# Side-chain edits in a minibinder against an SLH domain

The target was an S-layer homology (SLH) domain-containing protein from Bacillota, and the sequence used may represent only one domain of it. The binder was a helical miniprotein of 71 residues.

Target sequence: MTREQMAVLLYRYAGYQMADTIDRAPLDSFPDSSKVSDWAYEAMSWAVAQGILTGSANGTVIMLNPTGSATRAELATVLMRYQER

Starting binder sequence: MEEIYERLLKYASKFPPDDPYVKFGIEFMKFLVELFEDILSPEDPLYETAEEIMEEFFEAFMDIFERIKNQ

Folding the sequences together gives this model.
């Protein structure tokens, strides 16, 4: 699955649990924020604000990489962050 | 979808049932079954990838559960 799909699924799960889904981080500072799909933008903004999704390093620049594939290790890490918050 | 959820339940039975991560894995996979079988419409961007998504979460939860066992 892509990183933005991962964020959407966690966001929908948070709503299902009646947890906090209101928090938002500005994504404009990420060079690739325009690559986030319209249907995933809200979820990505929430996941960044919650500290669940961290940027992906590309040299000295941190990228969202929304259409990049989530690795199994990354997915496990993100799920553990979700549970720990 | 339900087959993958049942596989997780069987795997999870090897771990403490009161563990927060075990509970999380079971509840999250149950949510995915309900989302994909009962809620998701054909227009949803996730609709055509649902089974692949279920498998990927199942594998991730297996990794999480094994980390607990090794602590």
């Amino acid at each position: 699955m892509t990183r933005e799909q991962m964020a959407v699924l966690l966001y929908r799960y948070a709503g299902y649990q009646m947890a906090d889904t209101i928090d938002r981080a500005p994504l404009d500072s990420f060079p690739d924020s325009s690559k986030v799909s319209d249907w995933a933008y809200e979820a990505m903004s929430w996941a960044v604000a919650q500290g669940i999704l961290t940027g992906s390093a590309n040299g000295t620049v941190i990228m969202l990489n929304p259409t990049g594939s989530a690795t199994r290790a990354e997915l496990a890490t993100v799920l553990m962050r979700y549970q720990e918050r | 979808m339900e087959e993958i959820y049942e596989r997780l339940l069987k795997y999870a039975s090897k771990f403490p049932p009161d563990d927060p991560y075990v509970k999380f894995g079971i509840e999250f996979m149950k949510f995915l079954v309900e989302l994909f079988e009962d809620i998701l419409s054909p227009e949803d961007p996730l609709y055509e990838t649902a089974e692949e998504i279920m498998e990927e979460f199942f594998e991730a939860f297996m990794d999480i559960f094994e980390r607990i066992k090794n602590q």

The target site was largely helical, with a hydrophobic surface formed by Leu9, Leu10, Tyr13, Leu75, Ala76, Leu79 and Met80. Other site residues included Met1, Gln5, Arg12, Tyr16, Arg72 and Glu84. The binder engaged it through its second and third helices and the intervening loop.

All structures and binding outcomes were computed, and none was tested experimentally. Every edit was made in the binder, and each design was compared with the baseline, the best design up to that point.

## F31I, D63W and I64M

Initially, Phe31 lay against target Arg12, Tyr13 and Tyr16, Asp63 formed a salt bridge with target Arg72, and Ile64 contacted target Ala76, Leu79 and Met80. The edited binder was predicted to bind far more loosely than the baseline. Met64 kept its partners, but Ile31 traded target Arg12 for Gln17, and Trp63 could not sustain the salt bridge. Reduced contact with both target arginines may have contributed.

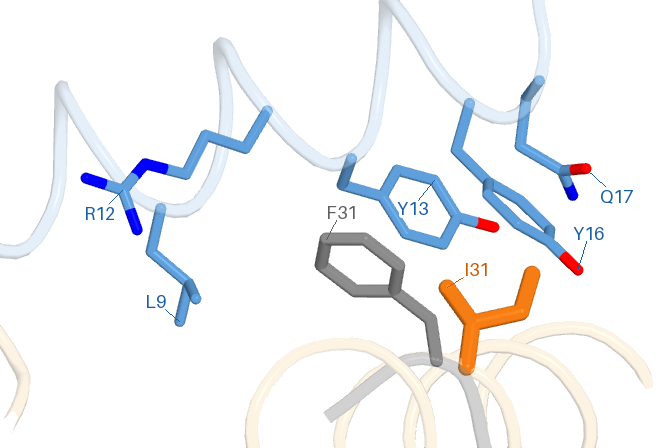
F31I near target Arg12, Tyr13 and Tyr16, with the old side chain gray, the new one orange and target residues blue. Each close-up shows one of several predicted models, with close polar atoms joined by dashes; only those that persist from model to model count as bonds in the text.

## F28V, F31W and E59W

Phe28 rested on target Leu10 and Tyr13 near Phe31, while the backbone of Glu59 hydrogen-bonded to target Arg72. Modelling suggested that these edits greatly loosened binding. No reliable complex emerged, so the cause was uncertain, although valine would cover much less hydrophobic surface than phenylalanine.

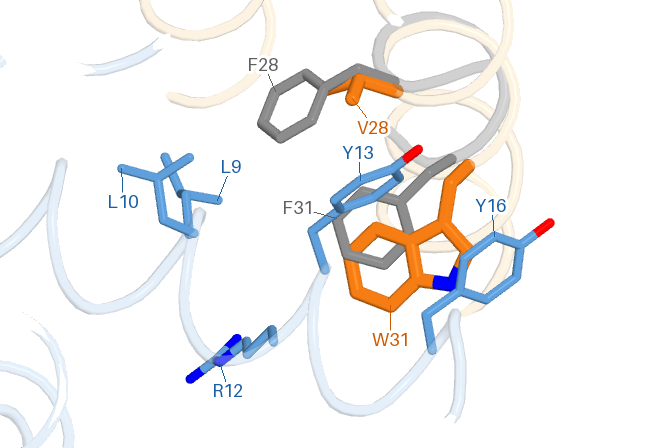
F31W and F28V overlaid on the earlier pose, near target Leu10, Arg12 and Tyr13.

## E27H, I53F and F57L

Glu27 grazed target Tyr13. Ile53 and Phe57 both contacted target Met1 and Leu9, with Phe57 also reaching Leu75 and Leu79. Judged against the baseline, the edits left predicted binding about the same. His27 stayed peripheral, Leu57 retained only target Met1 and Leu79, and Phe53 added target Gln5. Growth at one position may have offset shrinkage at the other.

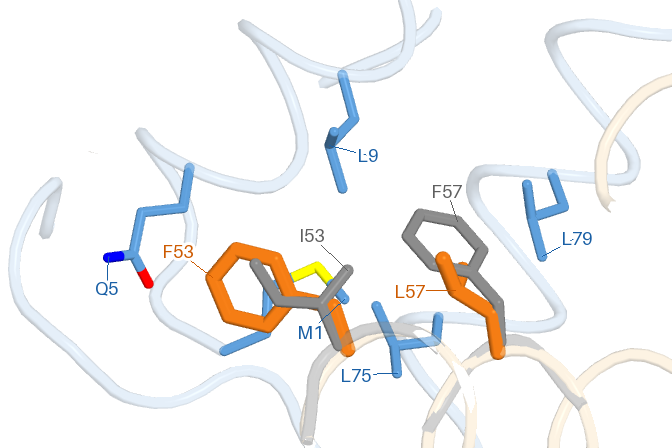
F57L and I53F near target Met1, Gln5, Leu9 and Leu79.

## E52R, F61H and I64V

Glu52 had no consistent partner, whereas Phe61 and Ile64 both lay against target Leu79. This combination gave a much looser predicted binder, whose placement on the target was unresolved. A more polar ring and a shorter aliphatic side chain plausibly left that leucine poorly covered.

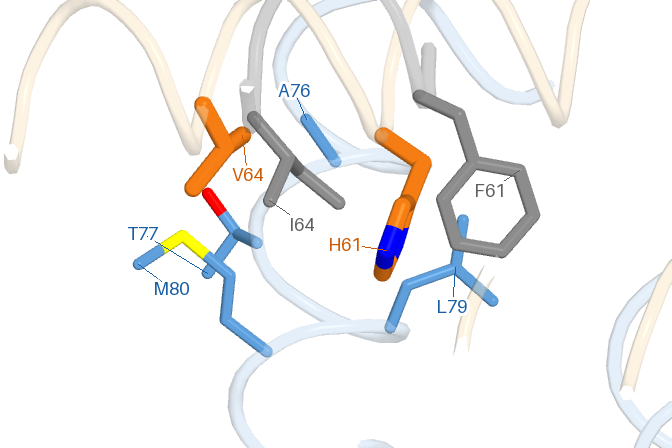
I64V and F61H overlaid on the earlier pose, near target Ala76, Leu79 and Met80.

## E27R and F31W

Glu27 and Phe31, one helical turn apart, both bordered target Tyr13, the former only marginally. Modelling indicated that the pair of edits sharply weakened binding. No dependable pose was obtained, leaving no contacts to explain the result or separate the charge reversal from the larger ring.

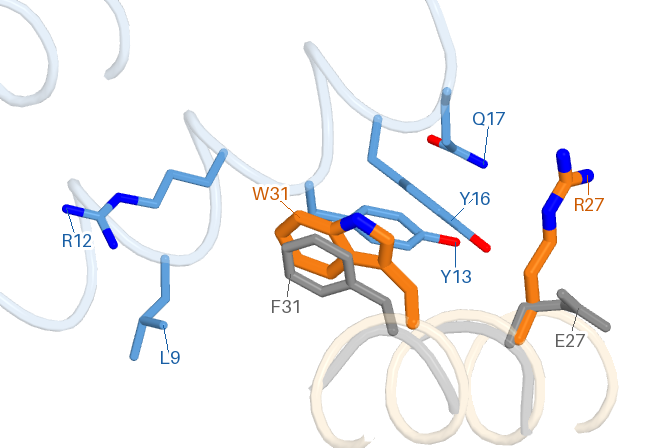
F31W and E27R overlaid on the earlier pose, near target Arg12, Tyr13 and Tyr16.

## F31W, F57I and D63T

These edits altered Phe31 beside target Tyr13, Phe57 among the target leucines, and Asp63 opposite target Arg72. Relative to the baseline, they conferred greatly diminished predicted binding, with no trustworthy bound arrangement. Threonine could not have kept the salt bridge, but its share of the loss was unknown.

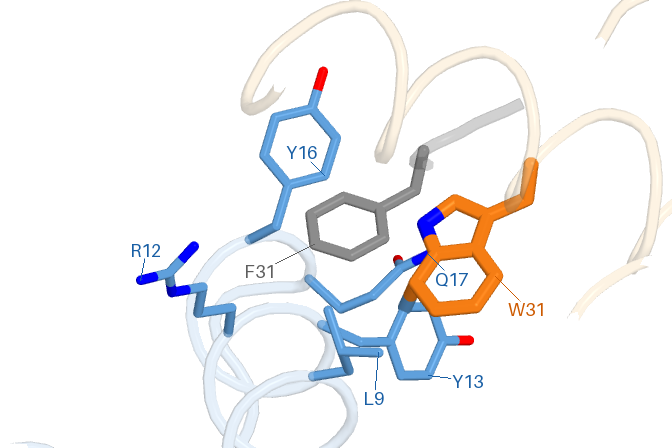
F31W near target Arg12, Tyr13 and Tyr16.

## E27Q, E56D and D63Q

Glu27 sat at the interface margin, Glu56 hydrogen-bonded to the backbone of target Met1, and Asp63 paired with target Arg72. The resulting binder was predicted to be about as tight as the baseline, which was retained. Asp56 preserved the hydrogen bond, while Gln27 and Gln63 only brushed the target. The salt bridge and binder Glu59's backbone hydrogen bond both disappeared, suggesting that neither was indispensable.

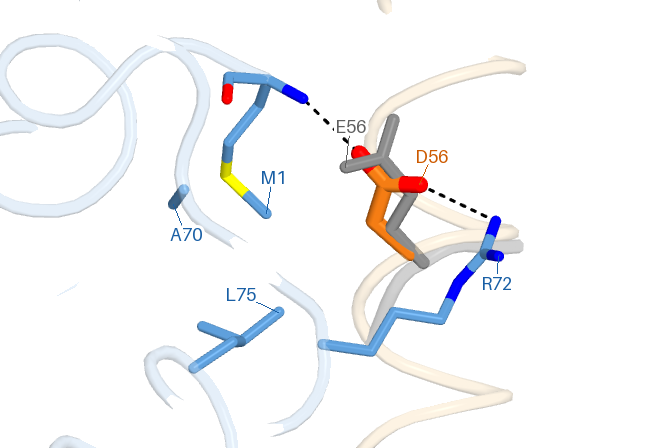
E56D near target Met1, Arg72 and Leu75.

## P20N, F24Y and A60L

Pro20 skimmed target Gln83, Phe24 nestled among target Tyr13, Leu79, Tyr82 and Gln83, and Ala60 faced target Leu75 and Ala76. Modelling suggested much looser binding, and the binder could not be placed reliably. An added hydroxyl at position 24 or added bulk at 60 may have disrupted closely fitted surfaces.

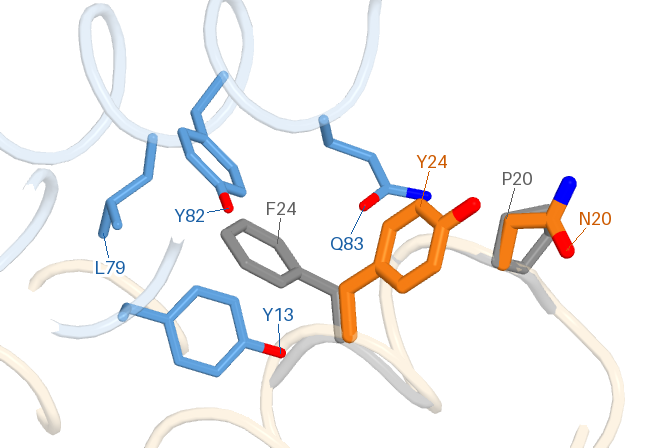
F24Y and P20N overlaid on the earlier pose, near target Tyr13, Leu79, Tyr82 and Gln83.

## D19R and F31W

Asp19 lay in a loop without a stable target partner, and Phe31 met target Arg12, Tyr13 and Tyr16. The edits conferred improved predicted binding, and both entered the baseline. Trp31 kept those partners and extended to target Leu9, while binder Tyr21 gained a hydrogen bond to the backbone of target Met80. Arg19 made no steady contact.

The broader indole ring offered a plausible explanation, although the edits were not separated. The earlier losses involving F31W therefore probably depended on its companion edits.

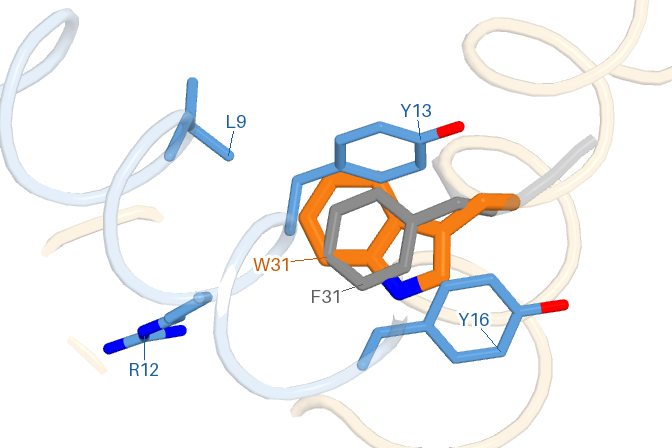
F31W near target Leu9, Arg12, Tyr13 and Tyr16.

## E27A, F28A and I64M

Glu27 was peripheral, Phe28 covered target Leu10 and Tyr13, and Ile64 covered target Ala76, Leu79 and Met80. This design was predicted to bind far more weakly and yielded no credible complex. Methionine had previously preserved the contacts at position 64, making removal of the Phe28 ring the likelier cause.

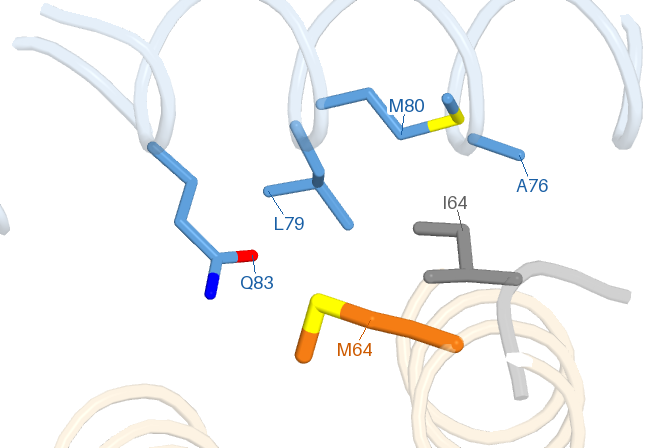
I64M near target Ala76, Leu79 and Met80.

## F61A and M62F

Phe61 contacted target Leu79, and Met62 lightly touched target Arg72. Modelling indicated that shifting the ring along by one residue greatly loosened binding. Neither new side chain engaged the target consistently, and the bond from binder Tyr21 to target Met80 was lost. New contacts elsewhere, including a salt bridge from binder Glu59 to target Arg72, apparently could not replace the ring at position 61.

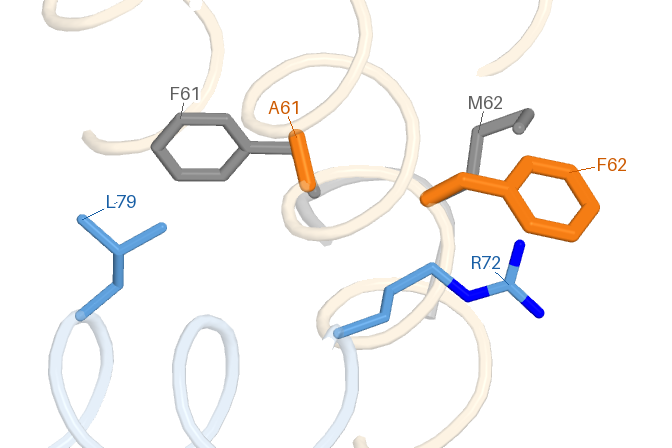
F61A and M62F near target Arg72 and Leu79.

## I53E, E56K and F57E

Ile53, Glu56 and Phe57 clustered around target Met1, with Ile53 and Phe57 also contacting target Leu9. Against the baseline, the edits conferred much poorer predicted binding and no well-defined pose. Burying carboxylates against a hydrophobic surface is costly, which probably contributed.

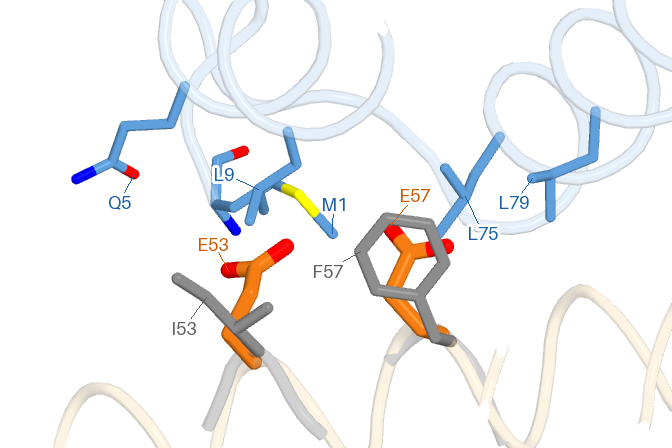
F57E and I53E overlaid on the earlier pose, near target Met1, Leu9 and Leu75.

## T49D, F57I and R67L

Thr49 grazed target Gln5, Phe57 spanned target Met1, Leu9, Leu75 and Leu79, and Arg67 lay along target Met80. The resulting binder was predicted to bind more tightly, and all three edits were carried forward. Asp49 hydrogen-bonded to target Gln5, Ile57 relinquished target Leu79, and Leu67 only skimmed target Met80.

Binder Phe28 now reached target Leu9 and Leu79, and binder Leu32 took up Leu9 as binder Phe36, Leu46 and Ile53 released it. The gain may have reflected this repacking, the new hydrogen bond, or both.

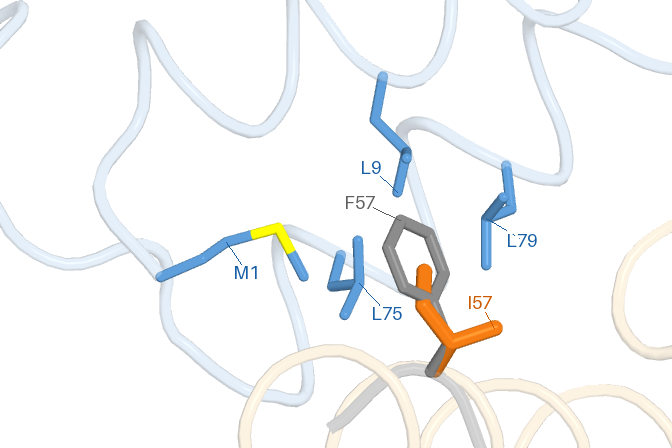
F57I near target Met1, Leu9, Leu75 and Leu79.

## L35S and I64E

Leu35 brushed target Leu9, and Ile64 lay against target Ala76, Leu79 and Met80. Modelling suggested that these polar replacements loosened binding. Ser35 lost steady contact, Glu64 retained only target Met80, and binder Tyr21 lost its hydrogen bonds to target Met80 and Glu84. A charge probably suited the nonpolar patch beneath position 64 poorly.

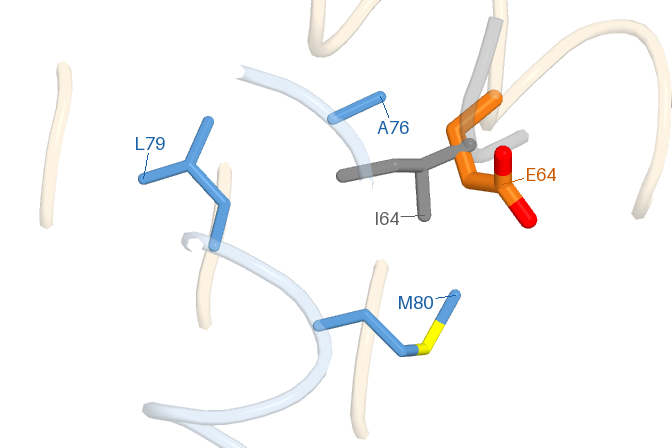
I64E near target Ala76, Leu79 and Met80.

## F28I, L46R and F61M

Phe28 now bridged target Leu9, Leu10, Tyr13 and Leu79, while Leu46 contacted target Gln5 and Phe61 target Leu79. The edits conferred greatly diminished predicted binding. Ile28 kept only target Tyr13, Met61 made glancing contact, and Arg46 disengaged. The binder's loop also lost its links to target Gln5, Arg12 and Trp39 through Asp44 and Pro45. Hydrophobicity alone seemed unable to replace the rings, though the disturbed loop may have mattered too.

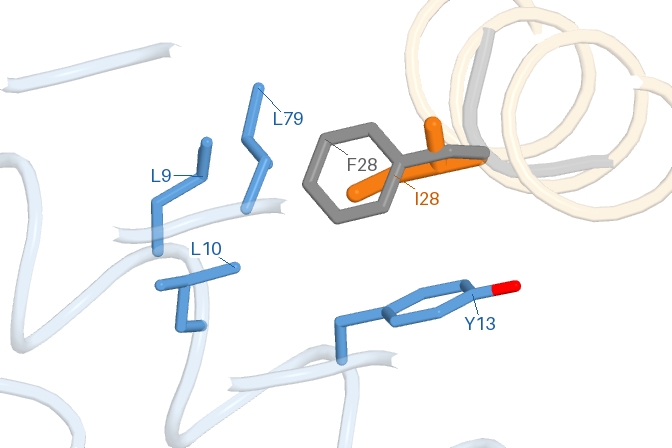
F28I near target Leu9, Leu10, Tyr13 and Leu79.

## D44H, I53T and D63Y

Asp44 and Asp63 formed salt bridges with target Arg12 and Arg72, respectively, and Ile53 touched target Met1. This design was a looser predicted binder than the baseline. Thr53 kept its partner, but His44 only grazed target Arg12 and Tyr63 moved to target Ala76. Binder Asp49 and Glu59 also lost polar interactions. Since the Asp63 bridge had earlier seemed dispensable, the loss at position 44 or the cumulative effect was the likelier explanation.

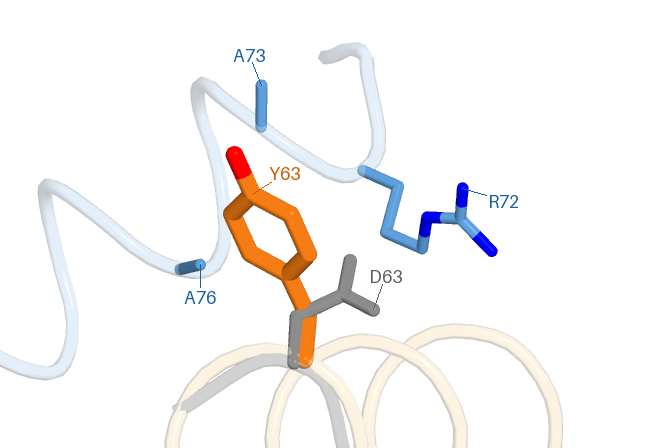
D63Y near target Arg72, Ala73 and Ala76.

## L8F, P16D and A50R

Leu8 in the first helix, Pro16 in a loop and Ala50 in the third helix all lacked consistent target contacts. Modelling suggested that the edits tightened binding, and all three joined the baseline. The new residues likewise stayed clear of the target, so contacts did not explain the gain. An effect on the binder's own fold was possible.

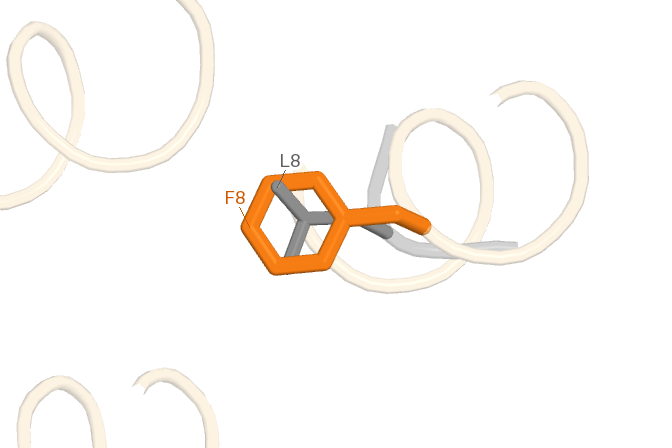
L8F, with no target residue close enough to be drawn.

## Y21L, E52W and I53W

Tyr21 lay against target Met80, Gln83 and Glu84, hydrogen-bonding to the Met80 backbone and to Glu84. Glu52 grazed target Met1, and Ile53 rested on it. The edits conferred far weaker predicted binding. Both tryptophans contacted the target, but Leu21 could not form the tyrosine's hydrogen bonds, and binder Asp49 and Glu56 lost theirs to target Gln5 and Met1. Added bulk apparently did not compensate for these polar anchors.

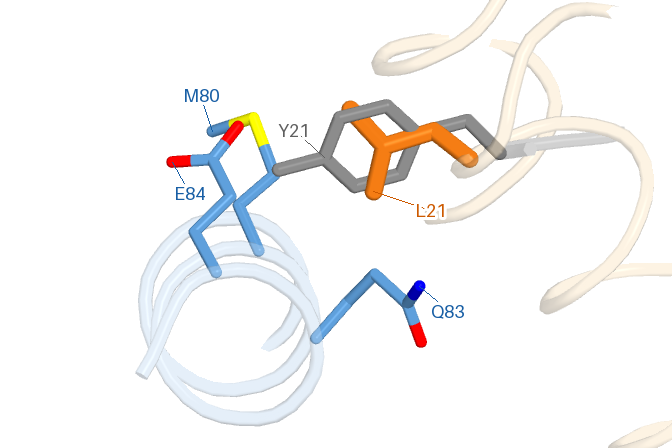
Y21L near target Met80, Gln83 and Glu84.

## The resulting binder

The best design carried L8F, P16D, D19R, F31W, T49D, A50R, F57I and R67L. Its interface was modelled with confidence, and its predicted binding was far better than that of the starting binder.

Final binder sequence: MEEIYERFLKYASKFDPDRPYVKFGIEFMKWLVELFEDILSPEDPLYEDREEIMEEIFEAFMDIFELIKNQ

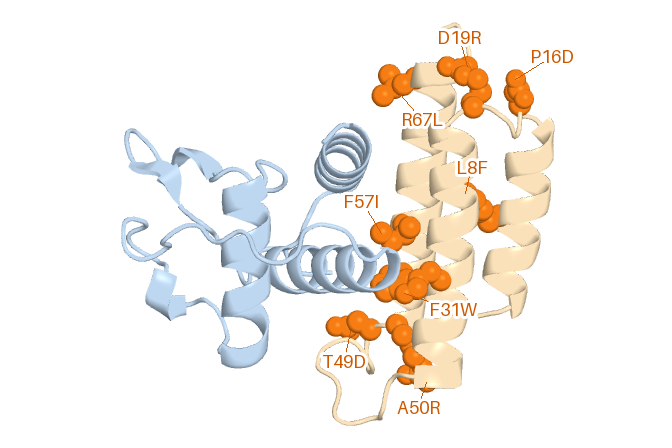
The final complex, with the target pale blue, the binder pale orange and side chains that differ from the start as orange spheres.

## What the target favored in a binder

Because edits came in groups, preferences at single positions remained inferences. The predictions favored an aromatic center of binder Phe24, Phe28 and Phe61 over target Tyr13 and Leu79, with Trp31 extending across target Leu9, Arg12 and Tyr16. Around it, they favored nonpolar residues: isoleucine at binder positions 53 and 57 by target Met1, a small alanine at 60 against target Leu75 and Ala76, and isoleucine at 64 by target Leu79 and Met80.

At the rim, the predictions favored binder Tyr21 hydrogen-bonding to target Met80 and Glu84, Asp44 opposite target Arg12, Asp49 beside target Gln5, and an acidic residue at 56 for the target Met1 backbone. The Asp63 salt bridge appeared more negotiable. The changes to avoid, on these predictions, were replacing the rings at 28 or 61, placing charges at 53, 57 or 64, and giving up rim hydrogen bonds for hydrophobic bulk.